# Side-chain changes in a minibinder against a 4Fe-4S ferredoxin-type protein

The target is a 4Fe-4S ferredoxin-type domain-containing protein from Eubacteriales.

Target sequence: MKELFYPDKEKCIRCRWCAEICPMGVIDLTKDGYPTPVEEAFNLCINCGYCVDVCESAAFYHAVRKRNTTSKAAKKRLQRKREVNKLLGKPYKRL

Starting binder sequence: QHFSQNDNVEMAVNFLNNQGLTKTAKEFEKLANLSDKEYVRKAKKALKSKSRIVRIAASFLLTTSDALSEKERDKYLQRIHDILDQ

In silico complex, binder last:
């Protein structure tokens, strides 16, 4: 199977931002706190690139997207998602 | 790793099926193996859909086309982001 995304474990600071920002909930965390795709990730990912863009250590590699260092939208979306999750108590939803 | 046009179409089809849009997913399957010109033309037609889910799928496919400029691909990526921010 083709690998949709993976971390550079030497650069990753395990902040979990990539998993938190994902609108489709396809990024899980390993026991050691690194991002890993859920089994269904290839079938569910919408290739928005927020996971790559939000990674300040540039440790997240995605097969379809390159990191956009000017994307303020990814950080704004992360903040908004956290506020909605606090209000609703639901971390992930289908679109 | 690089995804082919067929891989990207498969991803869009799976996304549409998972959203319950099985008829639309079957129409998107027809985009596989098209020339770059026809692929872009048909994906752009799908942008006229009233469904934001279909517009996400169509925009994704447009972001993967080498027949478009980087500026044009970025425009379609921004469309995905705009829909997600609503």
């Amino acid at each position: 199977m083709k690998e949709l995304f993976y971390p550079d474990k030497e650069k990753c600071i395990r902040c979990r931002w990539c998993a938190e920002i994902c609108p489709m909930g396809v990024i899980d965390l390993t026991k050691d706190g690194y991002p890993t795709p859920v089994e269904e990730a290839f079938n569910l990912c919408i290739n928005c690139g927020y996971c790559v863009d939000v990674c300040e250590s540039a440790a997240f590699y995605h097969a379809v997207r390159k990191r956009n260092t000017t994307s303020k939208a990814a950080k704004k979306r992360l903040q908004r998602k956290r506020e909605v999750n606090k209000l609703l108590g639901k971390p992930y939803k289908r679109l | 790793q690089h995804f082919s046009q067929n891989d990207n179409v498969e991803m869009a089809v799976n996304f549409l099926n998972n959203q319950g849009l099985t008829k639309t997913a079957k129409e998107f399957e027809k985009l596989a193996n098209l020339s770059d010109k026809e692929y872009v033309r048909k994906a752009k037609k799908a942008l006229k859909s009233k469904s934001r889910i279909v517009r996400i799928a169509a925009s994704f496919l447009l972001t993967t086309s080498d027949a478009l400029s980087e500026k044009e691909r970025d425009k379609y990526l921004q469309r995905i982001h705009d829909i997600l921010d609503q």

All structures here are modelled, and the effects on binding are estimates that no experiment has tested.

## Step 1: I56L

Binder Ile56, in helix 4, rests against target Ile46 and becomes leucine. Computed binding goes down, so the starting design remains the current lead. The variant cannot be placed reliably on the target, leaving a preference for isoleucine's branching as only a possibility.

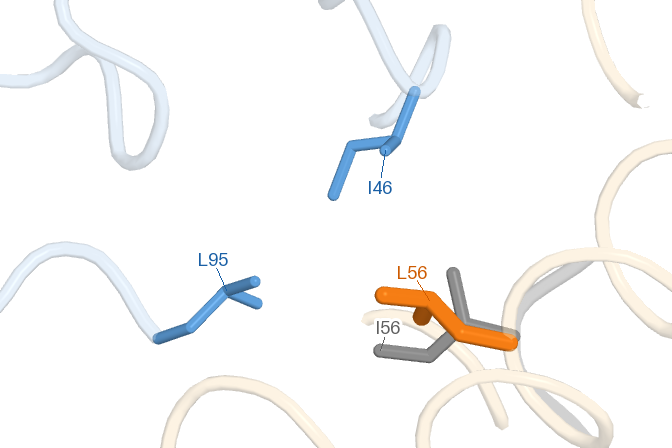
I56L beside target Ile46 and Leu95, with the old side chain gray, the new one orange and target residues blue. These views use one predicted model apiece and draw its polar contacts as dashes; only those that persist from model to model count as bonds in the text.

## Step 2: T63D

Aspartate replaces binder Thr63, a helix 4 residue that hydrogen-bonds to target Arg65. The change is predicted to impair binding and is dropped. Aspartate could in principle pair with arginine, but the model gives no dependable arrangement to explain the result.

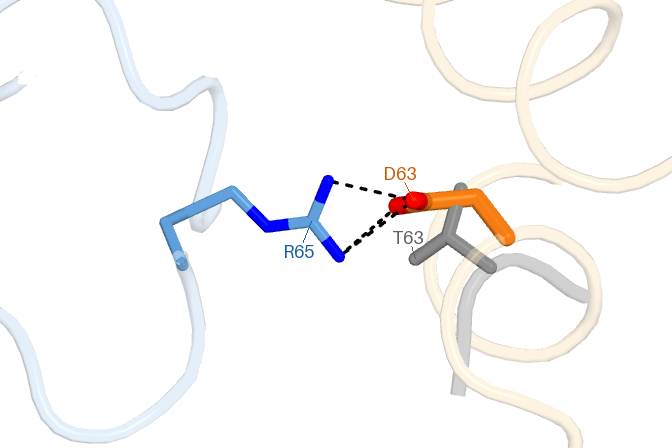
T63D next to target Arg65.

## Step 3: F3H

Binder Phe3, a loop residue nestled among target Lys2, Leu4, Phe42, Ala63 and Val64, becomes histidine. This variant is a poorer predicted binder, and Phe3 stays. Its placement is uncertain, though a smaller, more polar ring plausibly suits this mostly hydrophobic patch less well.

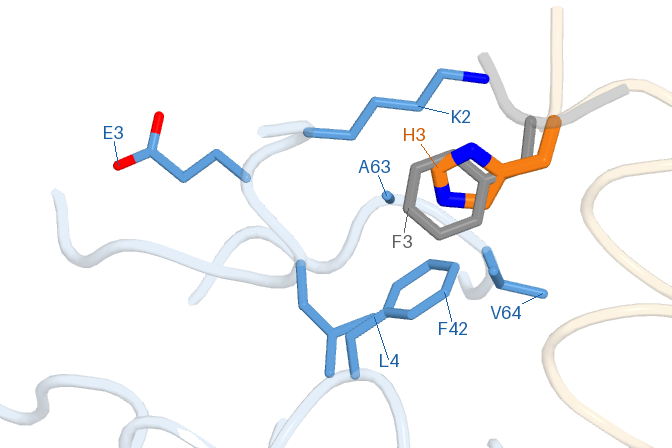
F3H laid onto the earlier design's pose, among target Lys2, Leu4, Phe42, Ala63 and Val64.

## Step 4: N8M

In binder helix 1, Asn8 only grazes target Val64 and is changed to methionine. Computed binding goes up sharply, making this the current lead. Met8 lies against Val64, and binder Ile56 gains contact with target Leu95. A flexible, nonpolar chain probably matches valine better than a polar amide does.

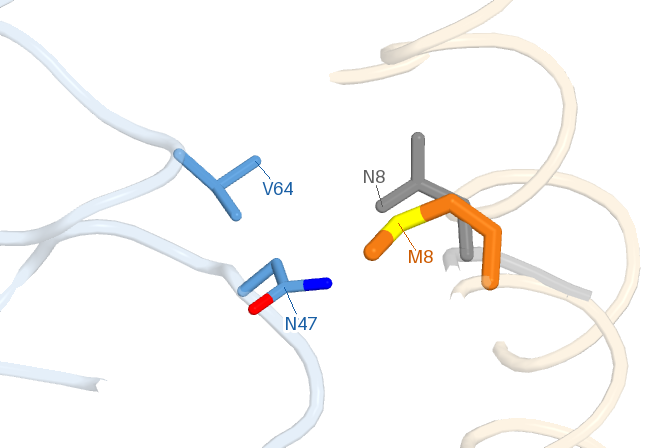
N8M with target Asn47 and Val64.

## Step 5: F60N

Binder Phe60, in helix 4, touches target Ile46 in the current lead and becomes asparagine. The modelled interface improves, and the change is carried forward with N8M. Asn60 sits against target Asn47 and hydrogen-bonds to it, suggesting that a compact polar partner serves this loop better than an aromatic ring.

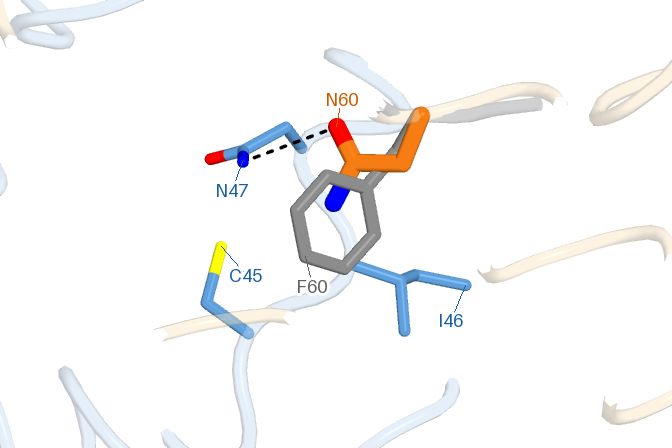
F60N alongside target Cys45, Ile46 and Asn47.

## Step 6: L84Y

Tyrosine replaces binder Leu84, which reaches from helix 5 to target Pro23, Ile46, Tyr50 and Leu95. The modelled interface deteriorates severely, so leucine is retained. Tyr84 touches target Pro23 and Arg77 but loses leucine's other partners. Its long, hydroxyl-tipped ring probably fits this hydrophobic cluster poorly.

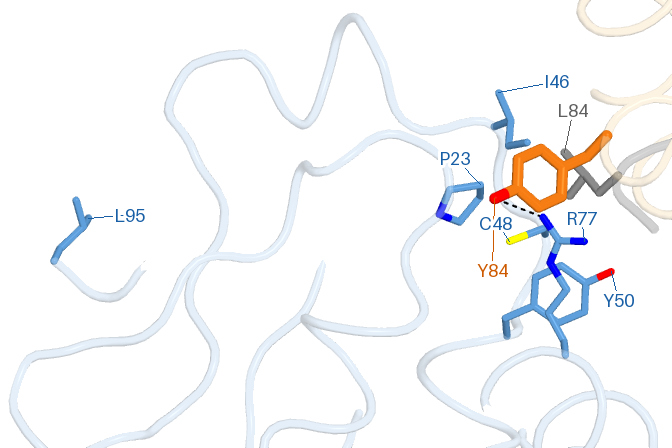
L84Y among target Pro23, Ile46, Tyr50, Arg77 and Leu95.

## Step 7: H81D

Binder His81, in helix 5, hydrogen-bonds to the backbone of target Cys48 and leans on target Tyr50. With aspartate there, computed binding goes down steeply, and the change is discarded. Asp81 forms a salt bridge with target Arg77, but the histidine's contacts vanish and binder Thr63 loses target Arg65. The charge pair apparently cannot repay those losses.

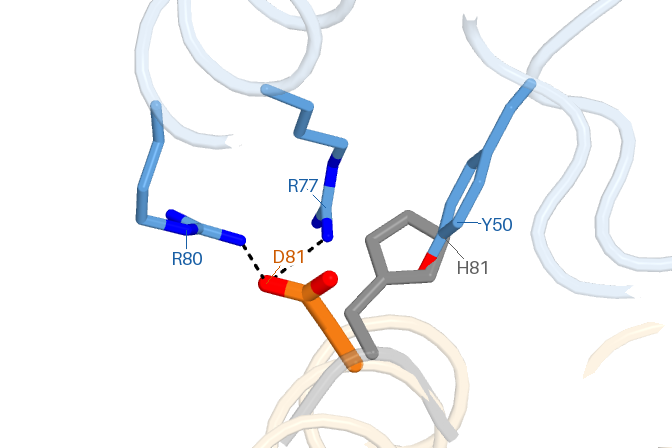
H81D with target Tyr50, Arg77 and Arg80, the old binder laid onto the new pose.

## Step 8: H2W

Binder His2, a loop residue in faint contact with target Lys2, becomes tryptophan. The result is a poorer predicted binder and is set aside. Trp2 makes a backbone hydrogen bond with Lys2 and touches target Ala63, so the contacts do not explain the decline.

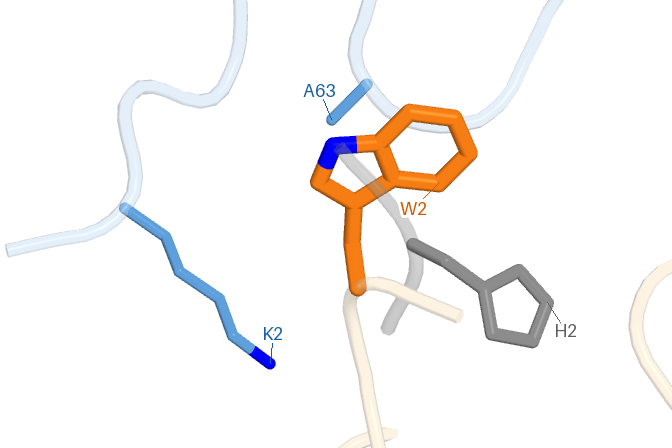
H2W near target Lys2 and Ala63.

## Step 9: N60D

Aspartate takes the place of binder Asn60, the hydrogen-bond partner of target Asn47. This is predicted to impair binding greatly, and Asn60 stays. No trustworthy bound arrangement emerges. Since neutral phenylalanine and asparagine are both accommodated here, the cost of burying a charge is one possible cause.

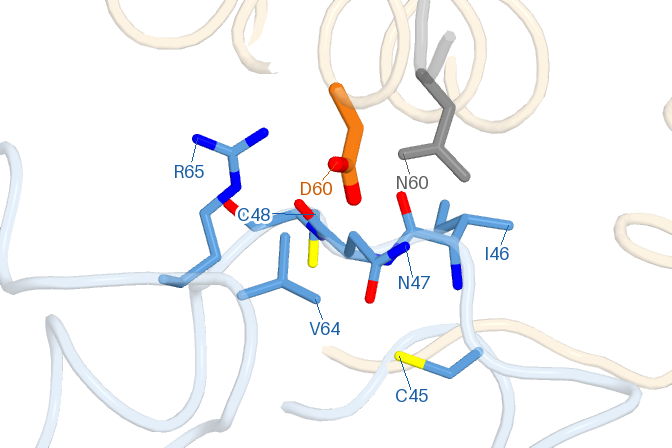
N60D laid onto the earlier design's pose, near target Ile46, Asn47, Cys48 and Arg65.

## Step 10: D74S

Binder Asp74, in helix 5, has no lasting contact with the target and becomes serine. Computed binding is essentially unchanged, and the current lead keeps aspartate. Ser74 finds no consistent partner either, which probably explains why the swap matters so little.

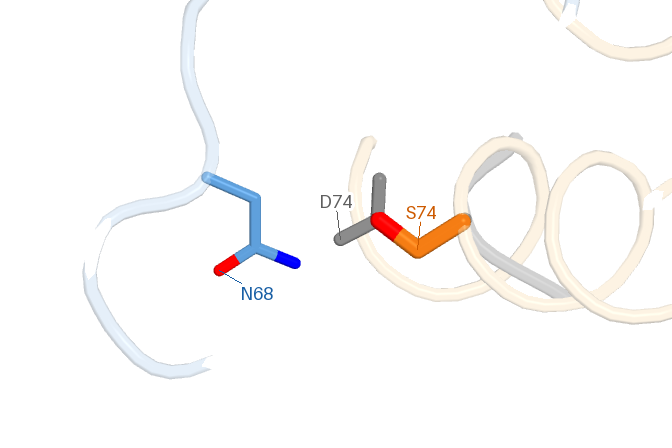
D74S with target Asn68.

## Step 11: F15N

In binder helix 1, Phe15 contacts target Met24, Ile46 and Leu95, and its backbone hydrogen-bonds to that of target Asn43. When it becomes asparagine, the modelled interface deteriorates, so Phe15 is kept. Asn15 merely brushes the target from Asn43 to Ile46. The lost ring contacts seem to outweigh gains elsewhere, including a hydrogen bond between binder Asn60 and target Arg65.

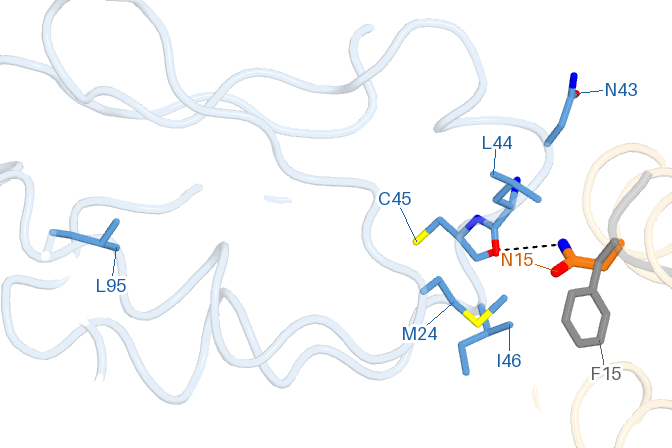
F15N among target Met24, Asn43, Ile46 and Leu95.

## Step 12: H81F

Phenylalanine replaces binder His81, which engages target Tyr50 and the Cys48 backbone. The variant is a much poorer predicted binder and is not kept. Phe81 touches target Cys48, Tyr50 and Ala73, but its ring cannot make histidine's hydrogen bond. Together with H81D, this suggests that the site favors a ring that can also donate such a bond.

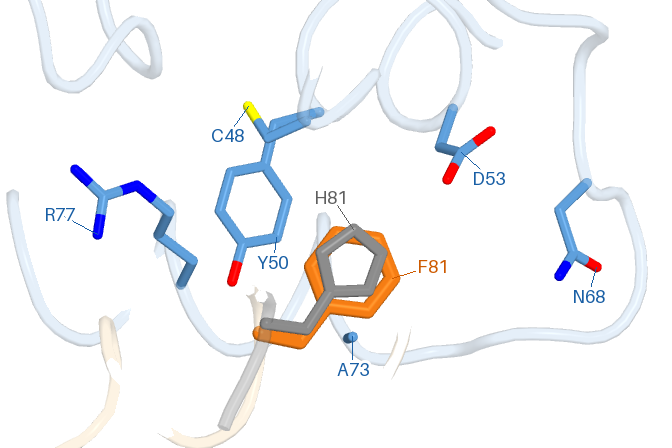
H81F with target Cys48, Tyr50 and Ala73.

## Step 13: L84V

Binder Leu84, surrounded by target Pro23, Ile46, Tyr50 and Leu95, is shortened to valine. Computed binding goes down, and the current lead stands. Val84 reaches only Pro23. Valine appears too short for a cluster in which tyrosine appears too bulky.

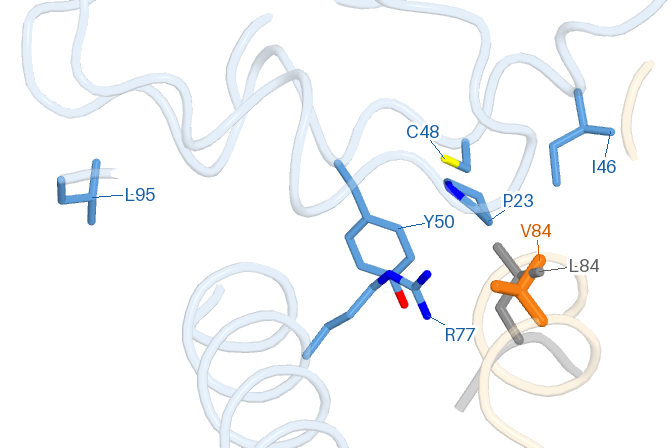
L84V among target Pro23, Ile46, Tyr50 and Leu95.

## Step 14: M11W

Binder Met11, in helix 1, lies against target Phe42 and becomes tryptophan. The change is predicted to improve binding and joins N8M and F60N in the current lead. Trp11 spreads over target Phe42, Asn43, Cys45 and Ile46, with hydrogen bonding to the backbone at Phe42 and Cys45. Its broad ring and NH donor probably more than offset the lost contact between binder Glu10 and target Phe42.

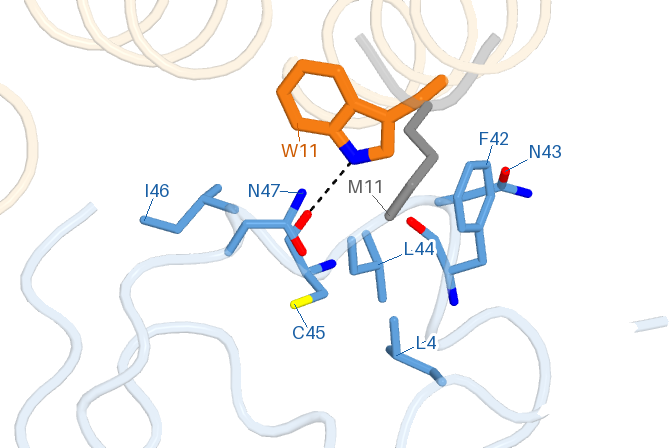
M11W beside target Phe42, Asn43, Cys45 and Ile46.

## Step 15: L84V with Trp11 present

Valine is tried again at binder Leu84, which now touches target Pro23, Ile46, Cys48, Tyr50 and Leu95 and makes a backbone hydrogen bond with target Arg94. The modelled interface deteriorates, and leucine stays. Val84 again contacts only Pro23, supporting the idea that reach matters here with either residue at binder position 11.

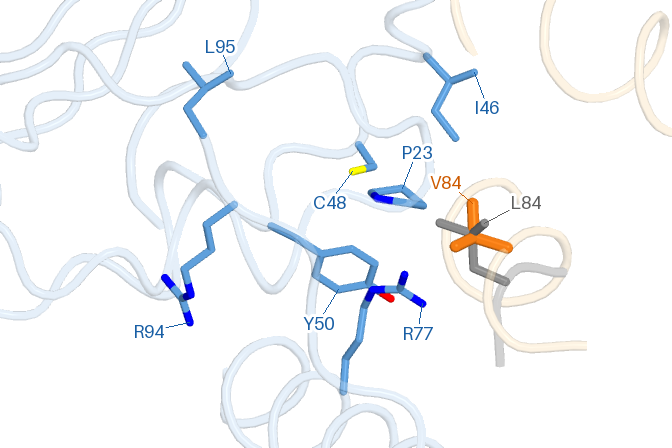
L84V with target Pro23, Ile46, Cys48, Tyr50, Arg94 and Leu95.

## Step 16: F15L

Binder Phe15, whose partner in the current lead is target Ile46, becomes leucine. Computed binding goes down, so the change is dropped. Leu15 touches target Leu44 and Ile46, but binder Trp11 trades target Asn43 and Ile46 for Leu4, Asn47 and Val64. Binder Asn14 also loses its hydrogen bond to target Asn43. With asparagine and leucine both falling short, the aromatic ring may help seat helix 1.

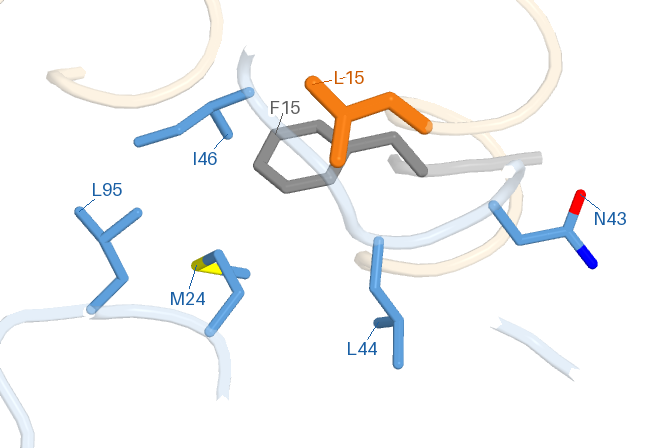
F15L near target Asn43, Leu44 and Ile46.

## The design with N8M, M11W and F60N

The best variant in the series is the one from step 14, a far better predicted binder than the start, with a confidently modelled interface.

Final binder sequence: QHFSQNDMVEWAVNFLNNQGLTKTAKEFEKLANLSDKEYVRKAKKALKSKSRIVRIAASNLLTTSDALSEKERDKYLQRIHDILDQ

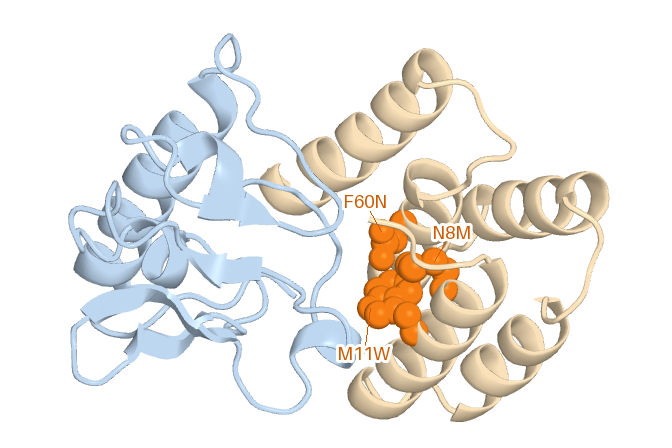
The whole final complex, with the target pale blue, the binder pale orange and the side chains from N8M, M11W and F60N as orange spheres.

## What this target wants from a binder

The predictions favor closely fitted nonpolar side chains around target Ile46, supplied by binder Trp11, Phe15, Ile56 and Leu84, with binder Phe3 covering target Leu4, Phe42, Ala63 and Val64. Methionine is strongly preferred to asparagine at binder position 8, although its Val64 contact comes and goes between models and is not evident in the final one.

They also favor side chains that combine close contact with hydrogen bonding: binder Trp11 and His81 toward the target backbone, and binder Asn60 toward target Asn47. Binder Thr63 is preferred to aspartate opposite target Arg65.

The changes to avoid, on these predictions, are aspartate at binder positions 60, 63 and 81, phenylalanine at 81, tryptophan at 2, and smaller polar residues at 3 and 15. Shape appears to matter as well as hydrophobicity, since leucine is disfavored at binder positions 15 and 56 yet outperforms both valine and tyrosine at 84.